Interface edits in an antibody Fv directed at a Kocuria DUF1918 protein

The starting design was an antibody Fv, with a heavy chain (HC) and a light chain (LC), placed across the strands, a short helix and a nearby loop of a DUF1918 domain-containing protein from Kocuria. All structures and changes in binding were computed, and none was measured.

Target sequence: MTAPSPTTAPARWILGLSRVAPGDRIEVWEHRKLRCTGTVSQVAPHLGVLWLLEDRTGIPRLATLRDHRLRRCPLRPAA

Starting design: VH: QVQLQQSGPDVVRPGVSVKISCKGSGYIFKFMIMHWVKQSHAKSLEWIGVIAVLIDKIKYNQKFKGKAAITVDKSSSTAYLELARLTSEDSAIYYCASDTPFSSREYWGQGTSVTVSS VL: DIVLTQSPATLSVTPGDSVSLSCRASQTVYSNLHWYQQKSHESPRLLIKYASILMSGIPSRFSGSGSGTDFTLSINSVETEDFGMYFCQQTSGSTITFGAGTKLELK

Modelled complex:
Amino acid sequence: MTAPSPTTAPARWILGLSRVAPGDRIEVWEHRKLRCTGTVSQVAPHLGVLWLLEDRTGIPRLATLRDHRLRRCPLRPAA
Amino acid sequence: QVQLQQSGPDVVRPGVSVKISCKGSGYIFKFMIMHWVKQSHAKSLEWIGVIAVLIDKIKYNQKFKGKAAITVDKSSSTAYLELARLTSEDSAIYYCASDTPFSSREYWGQGTSVTVSS
Amino acid sequence: DIVLTQSPATLSVTPGDSVSLSCRASQTVYSNLHWYQQKSHESPRLLIKYASILMSGIPSRFSGSGSGTDFTLSINSVETEDFGMYFCQQTSGSTITFGAGTKLELK
């Protein structure tokens, strides 16, 4: 008897920036709180930092692996 | 129009230090990620290090630790590279380079020639 | 350090030829591979970022491809202003490194 397992895709937490590219959609978390979401504009993997543009405001924000937890946004269905 | 203007050439004796400047204009300096790059005559490019100006976070190529020091003066929008105890192996052209989160371009200074002459 | 090996060291061509320049990384750099052009007595100029993103103001005859360890810069129909040095650069590792370059010269 096979019961469906609850299927929650693992969180796509970003542990290093080498796979992050401009255009990627990310969430910036502070502790257990989502601080913002946005689109990556520039990545410096060797520094552990990136620039993103916040959704809705377009304001640039610098995020670091030291100070933040970063997660890829879930894919959105086509409209 | 973003510009990076570097200080002029230096000819110096072995054992002294030099300090190269790189003045940014045409963009908000604190948003820059600024690199320094060495190009020896007839050699490929070597990365020296980088500063994320907003947070004063610096990283060096291990090869240049103890040789190079990167600093910034935010009030004058100027980055500096200091090279210590120069030898003939330090003779090269030194570039600053940066891009910005609002631009699809990368910007390079014109280069600063350092010649260590005995 | 991640070593970038460029080949060939020199390409001698006639304007109008199409060419491909190779850059091979000693370990994966994912898509963190960038291409620069440097003409005599000039600063390097970024042509391609993240393997395939053409920079603003760069002619469309330039293109980049590859990921992981094997990357190619292509120039369709070389023009006389294209002669010079071409470098690849990776930003994936803790130390940024450059290839030794490919010289593109008139045959």
């Amino acid at each position: 008897m096979t019961a469906p397992s609850p299927t929650t895709a693992p969180a796509r937490w970003i542990l290093g920036l080498s796979r992050v590219a401009p255009g990627d959609r990310i969430e910036v978390w502070e502790h257990r709180k989502l601080r913002c979401t946005g689109t990556v504009s520039q990545v410096a993997p060797h520094l552990g930092v990136l620039w993103l543009l916040e959704d809705r405001t377009g304001i640039p924000r610098l995020a670091t692996l030291r100070d933040h937890r970063l997660r890829r946004c879930p894919l959105r269905p086509a409209a | 129009q973003v510009q990076l203007q570097q200080s002029g050439p230096d000819v110096v004796r072995p054992g002294v230090s030099v300090k190269i400047s790189c003045k940014g204009s045409g963009y908000i300096f604190k948003f820059m990620i600024m690199h320094w790059v060495k190009q020896s005559h007839a050699k490929s490019l070597e990365w020296i290090g980088v500063i994320a100006v907003l947070i004063d976070k610096i990283k060096y190529n291990q090869k240049f630790k103890g040789k190079a020091a990167i600093t910034v003066d935010k009030s004058s929008s100027t980055a500096y590279l200091e090279l210590a105890r120069l030898t003939s192996e330090d003779s090269a052209i030194y570039y600053c380079a940066s891009d910005t989160p609002f631009s699809s371009r990368e910007y390079w200074g014109q280069g600063t020639s350092v010649t260590v002459s005995s | 350090d991640i070593v970038l090996t460029q080949s060939p060291a020199t390409l001698s061509v006639t304007p109008g030829d199409s060419v491909s320049l190779s850059c091979r990384a000693s370990q994966t750099v994912y898509s963190n591979l960038h291409w620069y052009q440097q003409k005599s007595h000039e600063s390097p100029r970024l042509l391609i970022k993240y393997a395939s993103i053409l920079m603003s103001g760069i002619p469309s005859r330039f293109s980049g491809s590859g990921s992981g360890t094997d990357f190619t810069l292509s120039i369709n129909s070389v023009e006389t202003e294209d002669f010079g040095m071409y470098f690849c650069q990776q930003t994936s590792g803790s130390t940024i490194t450059f290839g030794a370059g490919t010289k593109l010269e008139l045959k």

Residues were numbered sequentially along each chain, without an antibody numbering scheme. HC Phe31, Leu54, Ile55, Pro101 and Phe102 covered a hydrophobic patch formed by target Trp51, Pro60 and Leu62, while HC Asp99 hydrogen-bonded to target Gln42. Both chains met the target's helix around His46 and Leu47, and the LC reached its loop at Ser18, Arg19 and Pro22. Each step was made on, and compared with, the best design so far, called the working design.

The first step combined HC p.Ile33Phe in CDR-H1 with LC p.Ser92Gly in CDR-L3, and predicted affinity was much higher. HC Ile33 had only grazed the target, whereas phenylalanine lay against target Gln42, Val43, Ala44, Val49, Leu50, Trp51 and Leu62. The backbone of HC Thr100 and Ser103 also gained hydrogen bonds to target Gln42, while LC Gly92 gave up the serine's bonds to target Ser18. The ring probably filled a largely hydrophobic hollow, although its contribution was not isolated. Both edits were carried forward.

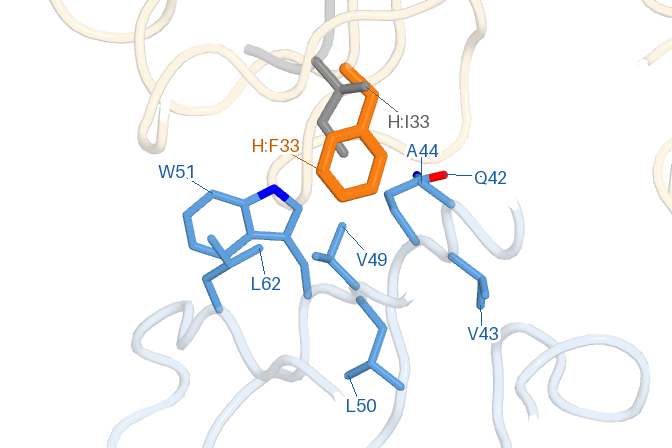
HC p.Ile33Phe, with the old side chain gray, the new one orange, and target residues including Gln42, Val49, Trp51 and Leu62 blue. Each close-up shows one of several predicted models, with close polar atoms joined by dashes; a bond that most other predictions lack is treated as absent in the text.

The second step, HC p.Asp99Ser in CDR-H3 with LC p.Ser94Arg in CDR-L3, left predicted affinity about the same. HC Asp99 by now only rested against target Gln42, and serine added a hydrogen bond there; the HC Pro101 backbone gained another to target Ser41. LC residue 94 stayed at the fringe of target His46. The added bonds brought no evident net benefit, and neither edit was kept.

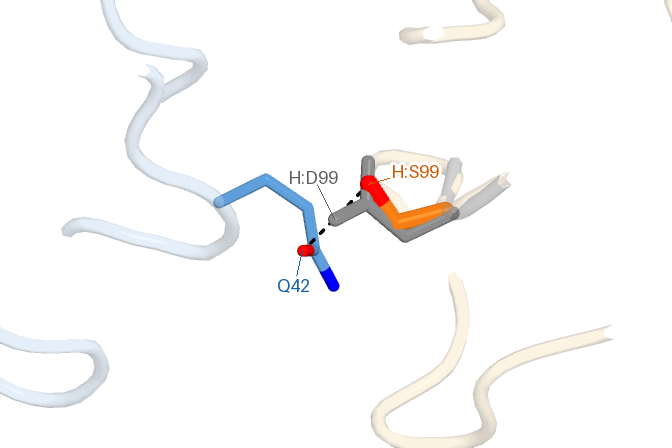
HC p.Asp99Ser beside target Gln42.

With HC p.Lys57Asp in CDR-H2 and LC p.Tyr50Asp in CDR-L2, the third variant was predicted to bind far worse. HC Lys57 had lain along target Leu47 and bonded to its backbone, and LC Tyr50 had covered target Ala21 and Pro22. The variant could not be placed reliably, so its contacts were unknown. Short, negatively charged aspartates would plausibly replace neither the lysine's hydrogen-bond donor nor the tyrosine's broad face. The pair was discarded.

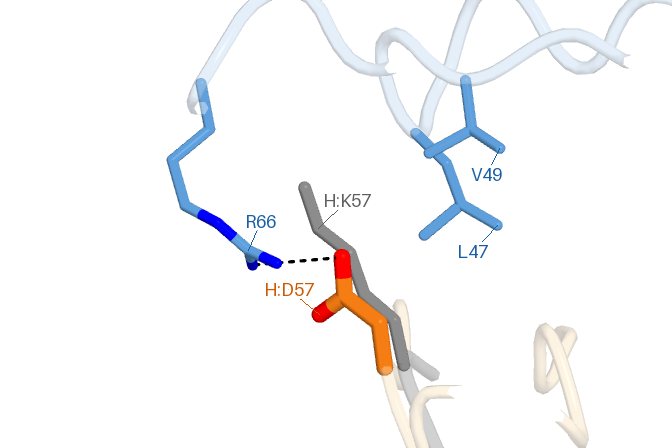
HC p.Lys57Asp with target Leu47, Val49 and Arg66.

The fourth step introduced HC p.Phe31Asn in CDR-H1 and HC p.Pro101Val in CDR-H3, and predicted affinity was lower. Asparagine still touched target Trp51 but lost the backbone hydrogen bond to it and the contact with target Pro60. Valine met both residues, as proline had, yet HC Ser103 no longer bonded to target Gln42. Less aromatic surface, a looser CDR-H3, or both may have been responsible, and the working design stood.

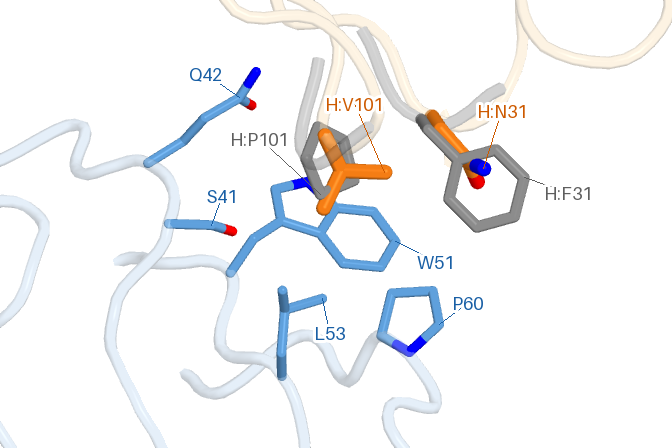
HC p.Pro101Val and p.Phe31Asn near target Gln42, Trp51 and Pro60.

HC p.Phe31Tyr and HC p.Phe33Ile, made together in the fifth step, lowered predicted affinity. HC Tyr31 preserved the contacts with target Trp51 and Pro60, but HC Ile33 retained only target Gln42 and Trp51 from the ring's wide footprint. The CDR-H3 backbone bonds to target Gln42 also disappeared. This pointed toward an underfilled hollow without clearing the tyrosine, and both edits were dropped.

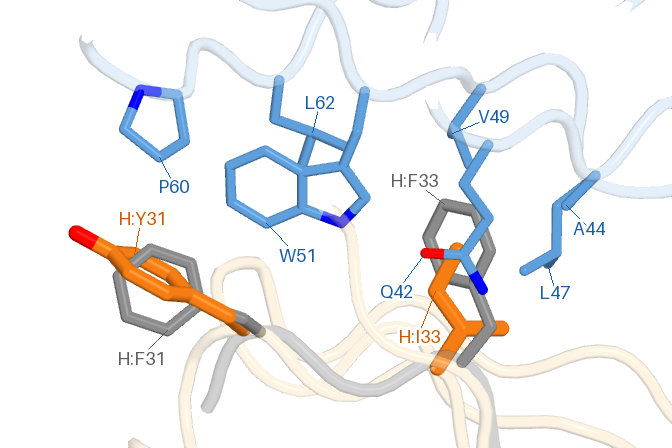
HC p.Phe33Ile and p.Phe31Tyr among target Gln42, Val49, Trp51 and Pro60.

The sixth step paired HC p.Asp99Ser with LC p.Tyr30Trp in CDR-L1, and the variant was predicted to bind better. Serine again hydrogen-bonded to target Gln42. Where LC Tyr30 had leaned on target Arg19 alone, the larger indole also covered target Ser18. Since the serine had made little difference with another partner, wider coverage of the loop was the likelier explanation. Both edits entered the working design.

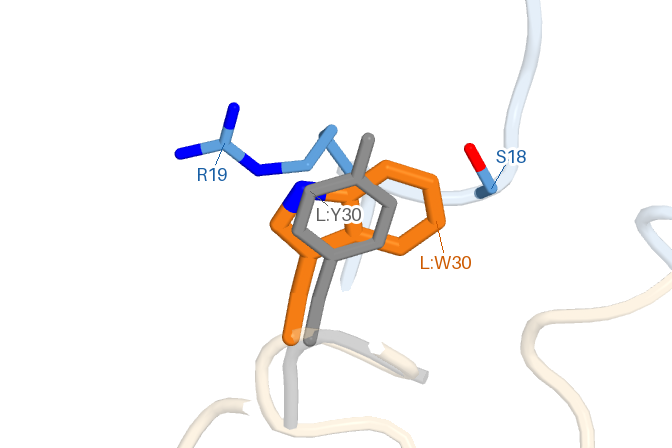
LC p.Tyr30Trp beside target Ser18 and Arg19.

In the seventh step, HC p.Phe33Ile with LC p.Thr91Asp in CDR-L3 gave a lower predicted affinity. Isoleucine packed only against target Trp51, and HC Ser99 lost its bond to target Gln42. LC residue 91 exchanged target His46 for Pro45. The result echoed the earlier removal of the ring, though a carboxylate beside a nonpolar proline may have added a cost. Neither edit was retained.

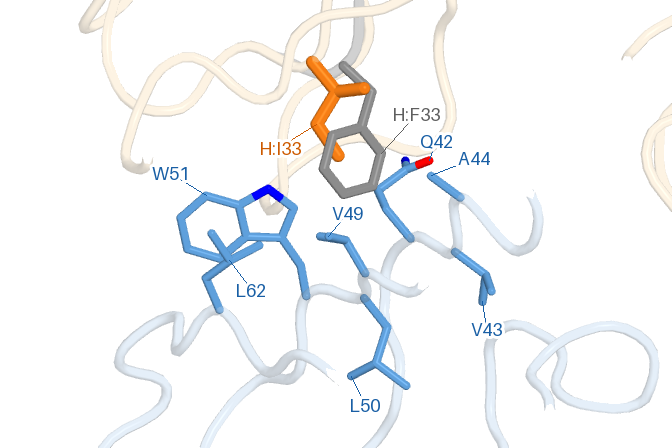
HC p.Phe33Ile with target Gln42, Ala44, Val49 and Trp51.

The eighth step made HC p.Phe33Pro and, in CDR-H3, HC p.Ser104Thr; predicted affinity was much lower. Proline reached only target Leu47 and Trp51, and nearby HC Phe31 lost its backbone bond to that tryptophan. Threonine lacked even the serine's faint contact with target Gln42. Proline probably left the hollow empty and may also have distorted CDR-H1. The variant was set aside.

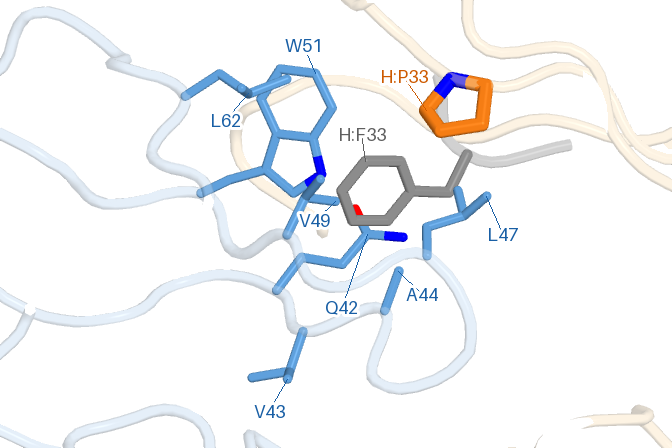
HC p.Phe33Pro with target Gln42, Leu47, Val49 and Trp51.

The ninth variant, carrying HC p.Ala52Arg in CDR-H2 and HC p.Thr100Tyr in CDR-H3, was predicted to bind much worse. Alanine had sat lightly by target Leu47 and Val49, whereas arginine merely brushed target Leu62, and tyrosine lost the threonine's backbone bond to target Gln42. The whole Fv shifted, parting HC Phe31 from target Trp51. One or both larger side chains apparently did not fit the original pose, and they were not kept.

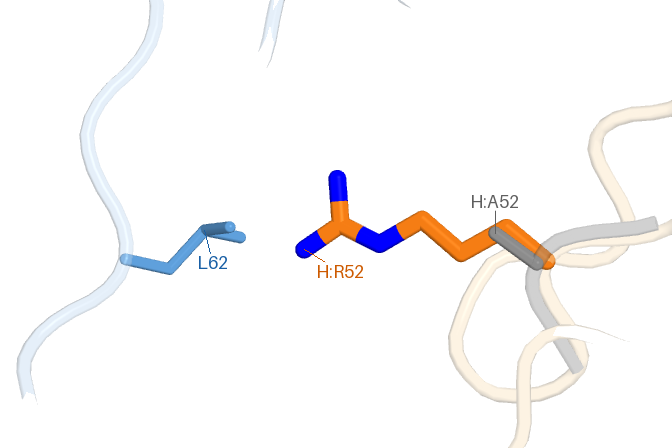
HC p.Ala52Arg near target Leu62, with the old binder superimposed on the new pose.

The tenth step joined HC p.Phe31Tyr to LC p.Tyr50Lys, and predicted affinity was lower. HC Tyr31 again matched the phenylalanine's contacts. LC Lys50 traded packing against target Ala21 and Pro22 for a hydrogen bond to the backbone of target Ser18. Either that trade or the extra hydroxyl near the hydrophobic patch could have been unfavorable. The working design was unchanged.

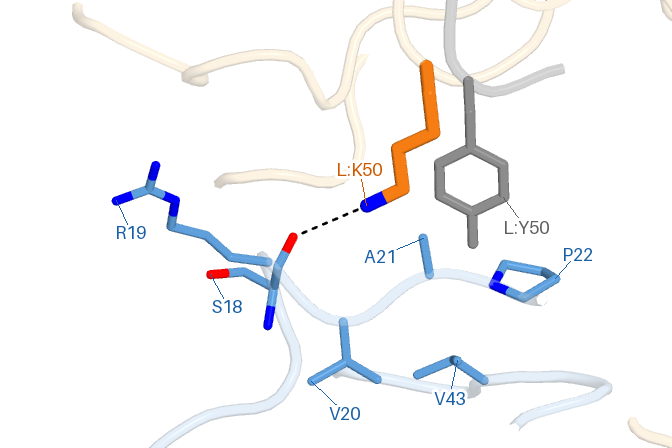
LC p.Tyr50Lys beside target Ser18, Ala21 and Pro22.

HC p.Ile58Asn in CDR-H2 and LC p.Asn32Met in CDR-L1 formed the eleventh step, which left predicted affinity essentially level. HC residue 58 hardly reached target Leu47 in either form. Methionine replaced the asparagine's bond to the backbone of target Ser18 with packing along target Ser18, Arg19 and Val20, possibly an even exchange. The edits were not adopted.

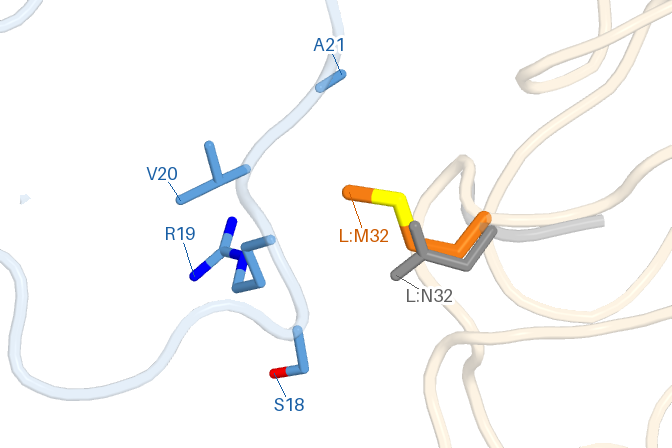
LC p.Asn32Met with target Ser18, Arg19 and Val20.

After HC p.Thr100Gln and LC p.Trp30Tyr in the twelfth step, the design was predicted to bind worse. Glutamine kept the backbone bond to target Gln42, and tyrosine still met target Ser18 and Arg19, so the direct contacts did not explain the decline. Elsewhere, target His46 lost its packing with HC Lys59 and its bond to the LC Gly93 backbone. The outcome was compatible with a preference for tryptophan, and the working design stayed as it was.

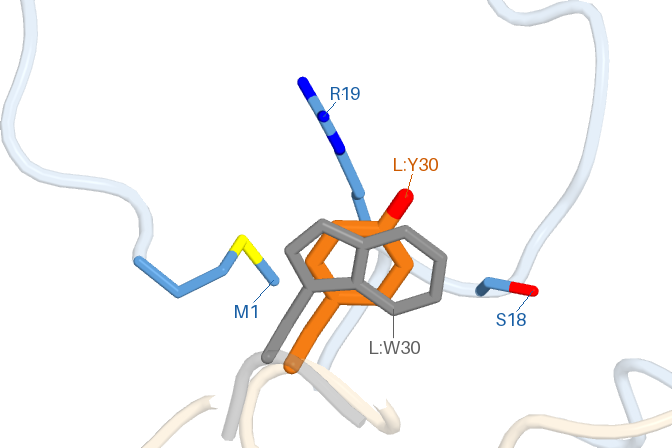
LC p.Trp30Tyr near target Met1, Ser18 and Arg19.

The thirteenth step combined HC p.Ile28Ala in CDR-H1, HC p.Lys57Arg and LC p.Ser31Glu in CDR-L1, and predicted affinity was higher. Arginine preserved the lysine's packing and hydrogen bond at target Leu47 and extended to target Val49, despite lying near the like charge of target Arg66. LC Glu31 came just within reach of target Arg19, where serine had made no stable contact, and HC residue 28 remained off the interface. Extra packing and charge attraction were both plausible but could not be separated. All three edits were carried forward.

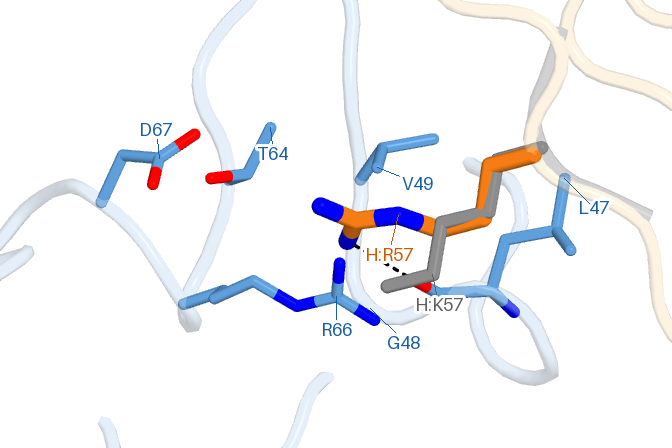
HC p.Lys57Arg with target Leu47, Val49 and Arg66.

HC p.Phe33Lys with LC p.Thr91Ile, the fourteenth step, made predicted affinity far lower. No reliable arrangement of the complex emerged. LC Thr91 had only skimmed target Pro45 and His46, whereas HC Phe33 had been central, so placing a charge in its hydrophobic hollow seemed the more probable cause. Both edits were rejected.

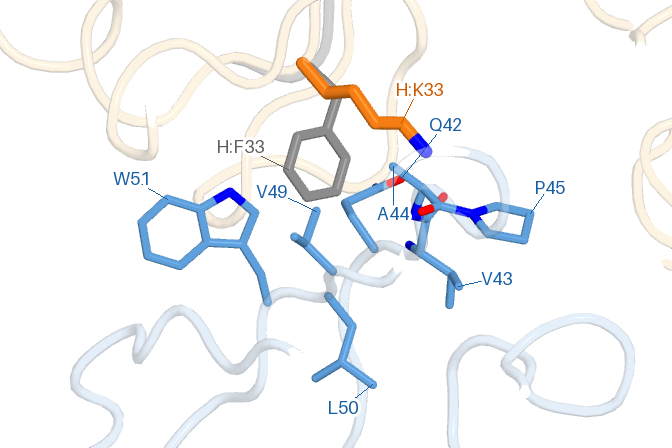
HC p.Phe33Lys near target Ala44, Val49 and Trp51, with the variant superimposed on the earlier design's pose.

The fifteenth variant bore HC p.Phe33Met and the framework edit LC p.Lys49Pro, and it was predicted to bind worse. Methionine held only target Ala44 and Val49, suggesting that hydrophobicity without the ring's shape was insufficient. Proline lost the lysine's marginal contact with target Pro22 and might also have strained the framework. Neither was taken further.

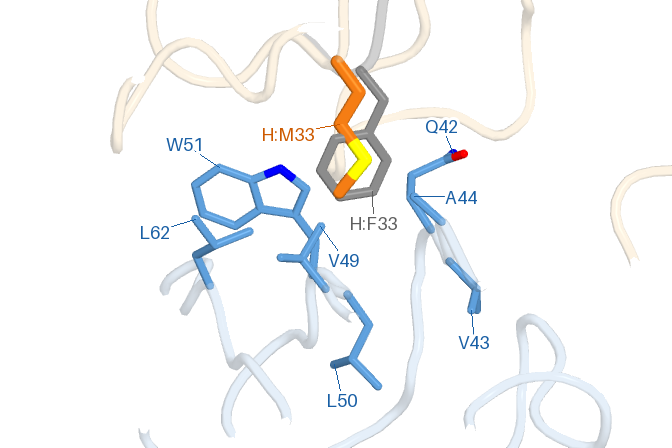
HC p.Phe33Met among target Ala44, Val49, Trp51 and Leu62.

In the sixteenth step, LC p.Tyr50Lys and LC p.Thr91Ser produced no appreciable change in predicted affinity. Lysine left target Pro22 and bonded to the backbone of target Ser18, this time retaining target Ala21, while LC Glu31 settled against target Arg19. LC Ser91 remained peripheral to target His46. The tyrosine thus appeared replaceable in this setting, but the edits were not kept.

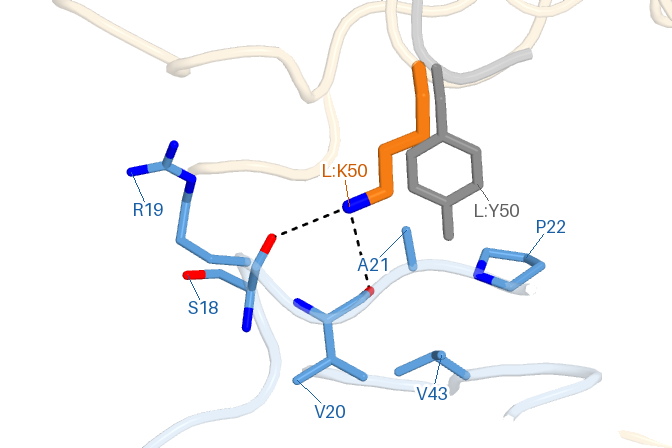
LC p.Tyr50Lys with target Ser18, Arg19, Ala21 and Pro22.

The seventeenth step brought together HC p.Val50Met in CDR-H2, HC p.Ser99Glu and LC p.Ser94Glu, and the variant was predicted to bind about equally well. Methionine added target Ala44 to the valine's contact with target Leu47. HC Glu99 touched target Gln42 without the serine's hydrogen bond, HC Pro101 lost its bond to target Ser41, and LC residue 94 still scarcely met target His46. Gains and losses may have cancelled, and the working design was retained.

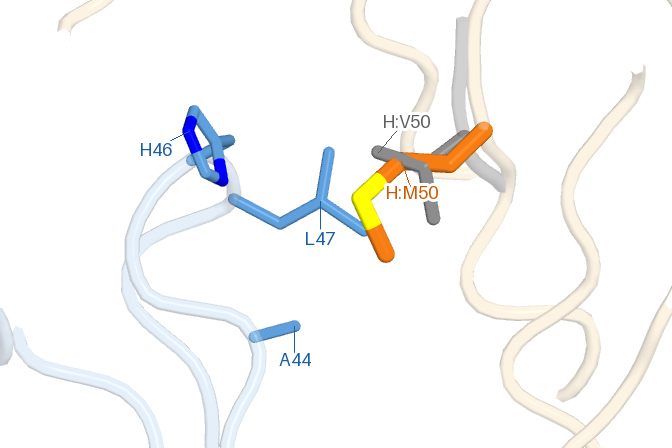
HC p.Val50Met beside target Ala44, His46 and Leu47.

The best design was therefore that of the thirteenth step, with HC p.Ile28Ala, p.Ile33Phe, p.Lys57Arg and p.Asp99Ser, and LC p.Tyr30Trp, p.Ser31Glu and p.Ser92Gly. Its interface was modelled with confidence, and its predicted affinity was much higher than at the start.

Final design: VH: QVQLQQSGPDVVRPGVSVKISCKGSGYAFKFMFMHWVKQSHAKSLEWIGVIAVLIDRIKYNQKFKGKAAITVDKSSSTAYLELARLTSEDSAIYYCASSTPFSSREYWGQGTSVTVSS VL: DIVLTQSPATLSVTPGDSVSLSCRASQTVWENLHWYQQKSHESPRLLIKYASILMSGIPSRFSGSGSGTDFTLSINSVETEDFGMYFCQQTGGSTITFGAGTKLELK

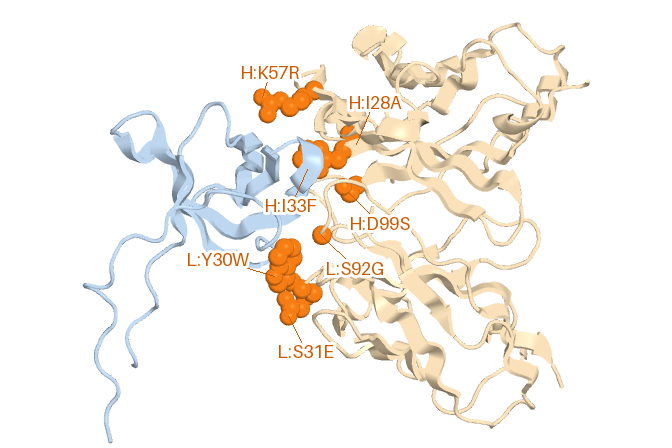
The final complex, with the target pale blue, the binder pale orange, and side chains that differ from the start as orange spheres.

Above all, the predictions favored phenylalanine at HC 33, seated among target Ala44, Val49, Trp51 and Leu62, with HC Phe31 and Pro101 covering target Trp51 and Pro60. Around this core, the favored design used HC Ser99 and the CDR-H3 backbone to hydrogen-bond to target Gln42, a long hydrogen-bond donor such as arginine at HC 57 along target Leu47, and a large aromatic at LC 30 against target Arg19. HC 50, 58 and 99 and LC 32 and 94 appeared more tolerant. Although edits were always made in combination, the predictions argued against aliphatic, charged or proline replacements at HC 33, bulky residues at HC 52 and 100 together, and paired aspartates at HC 57 and LC 50.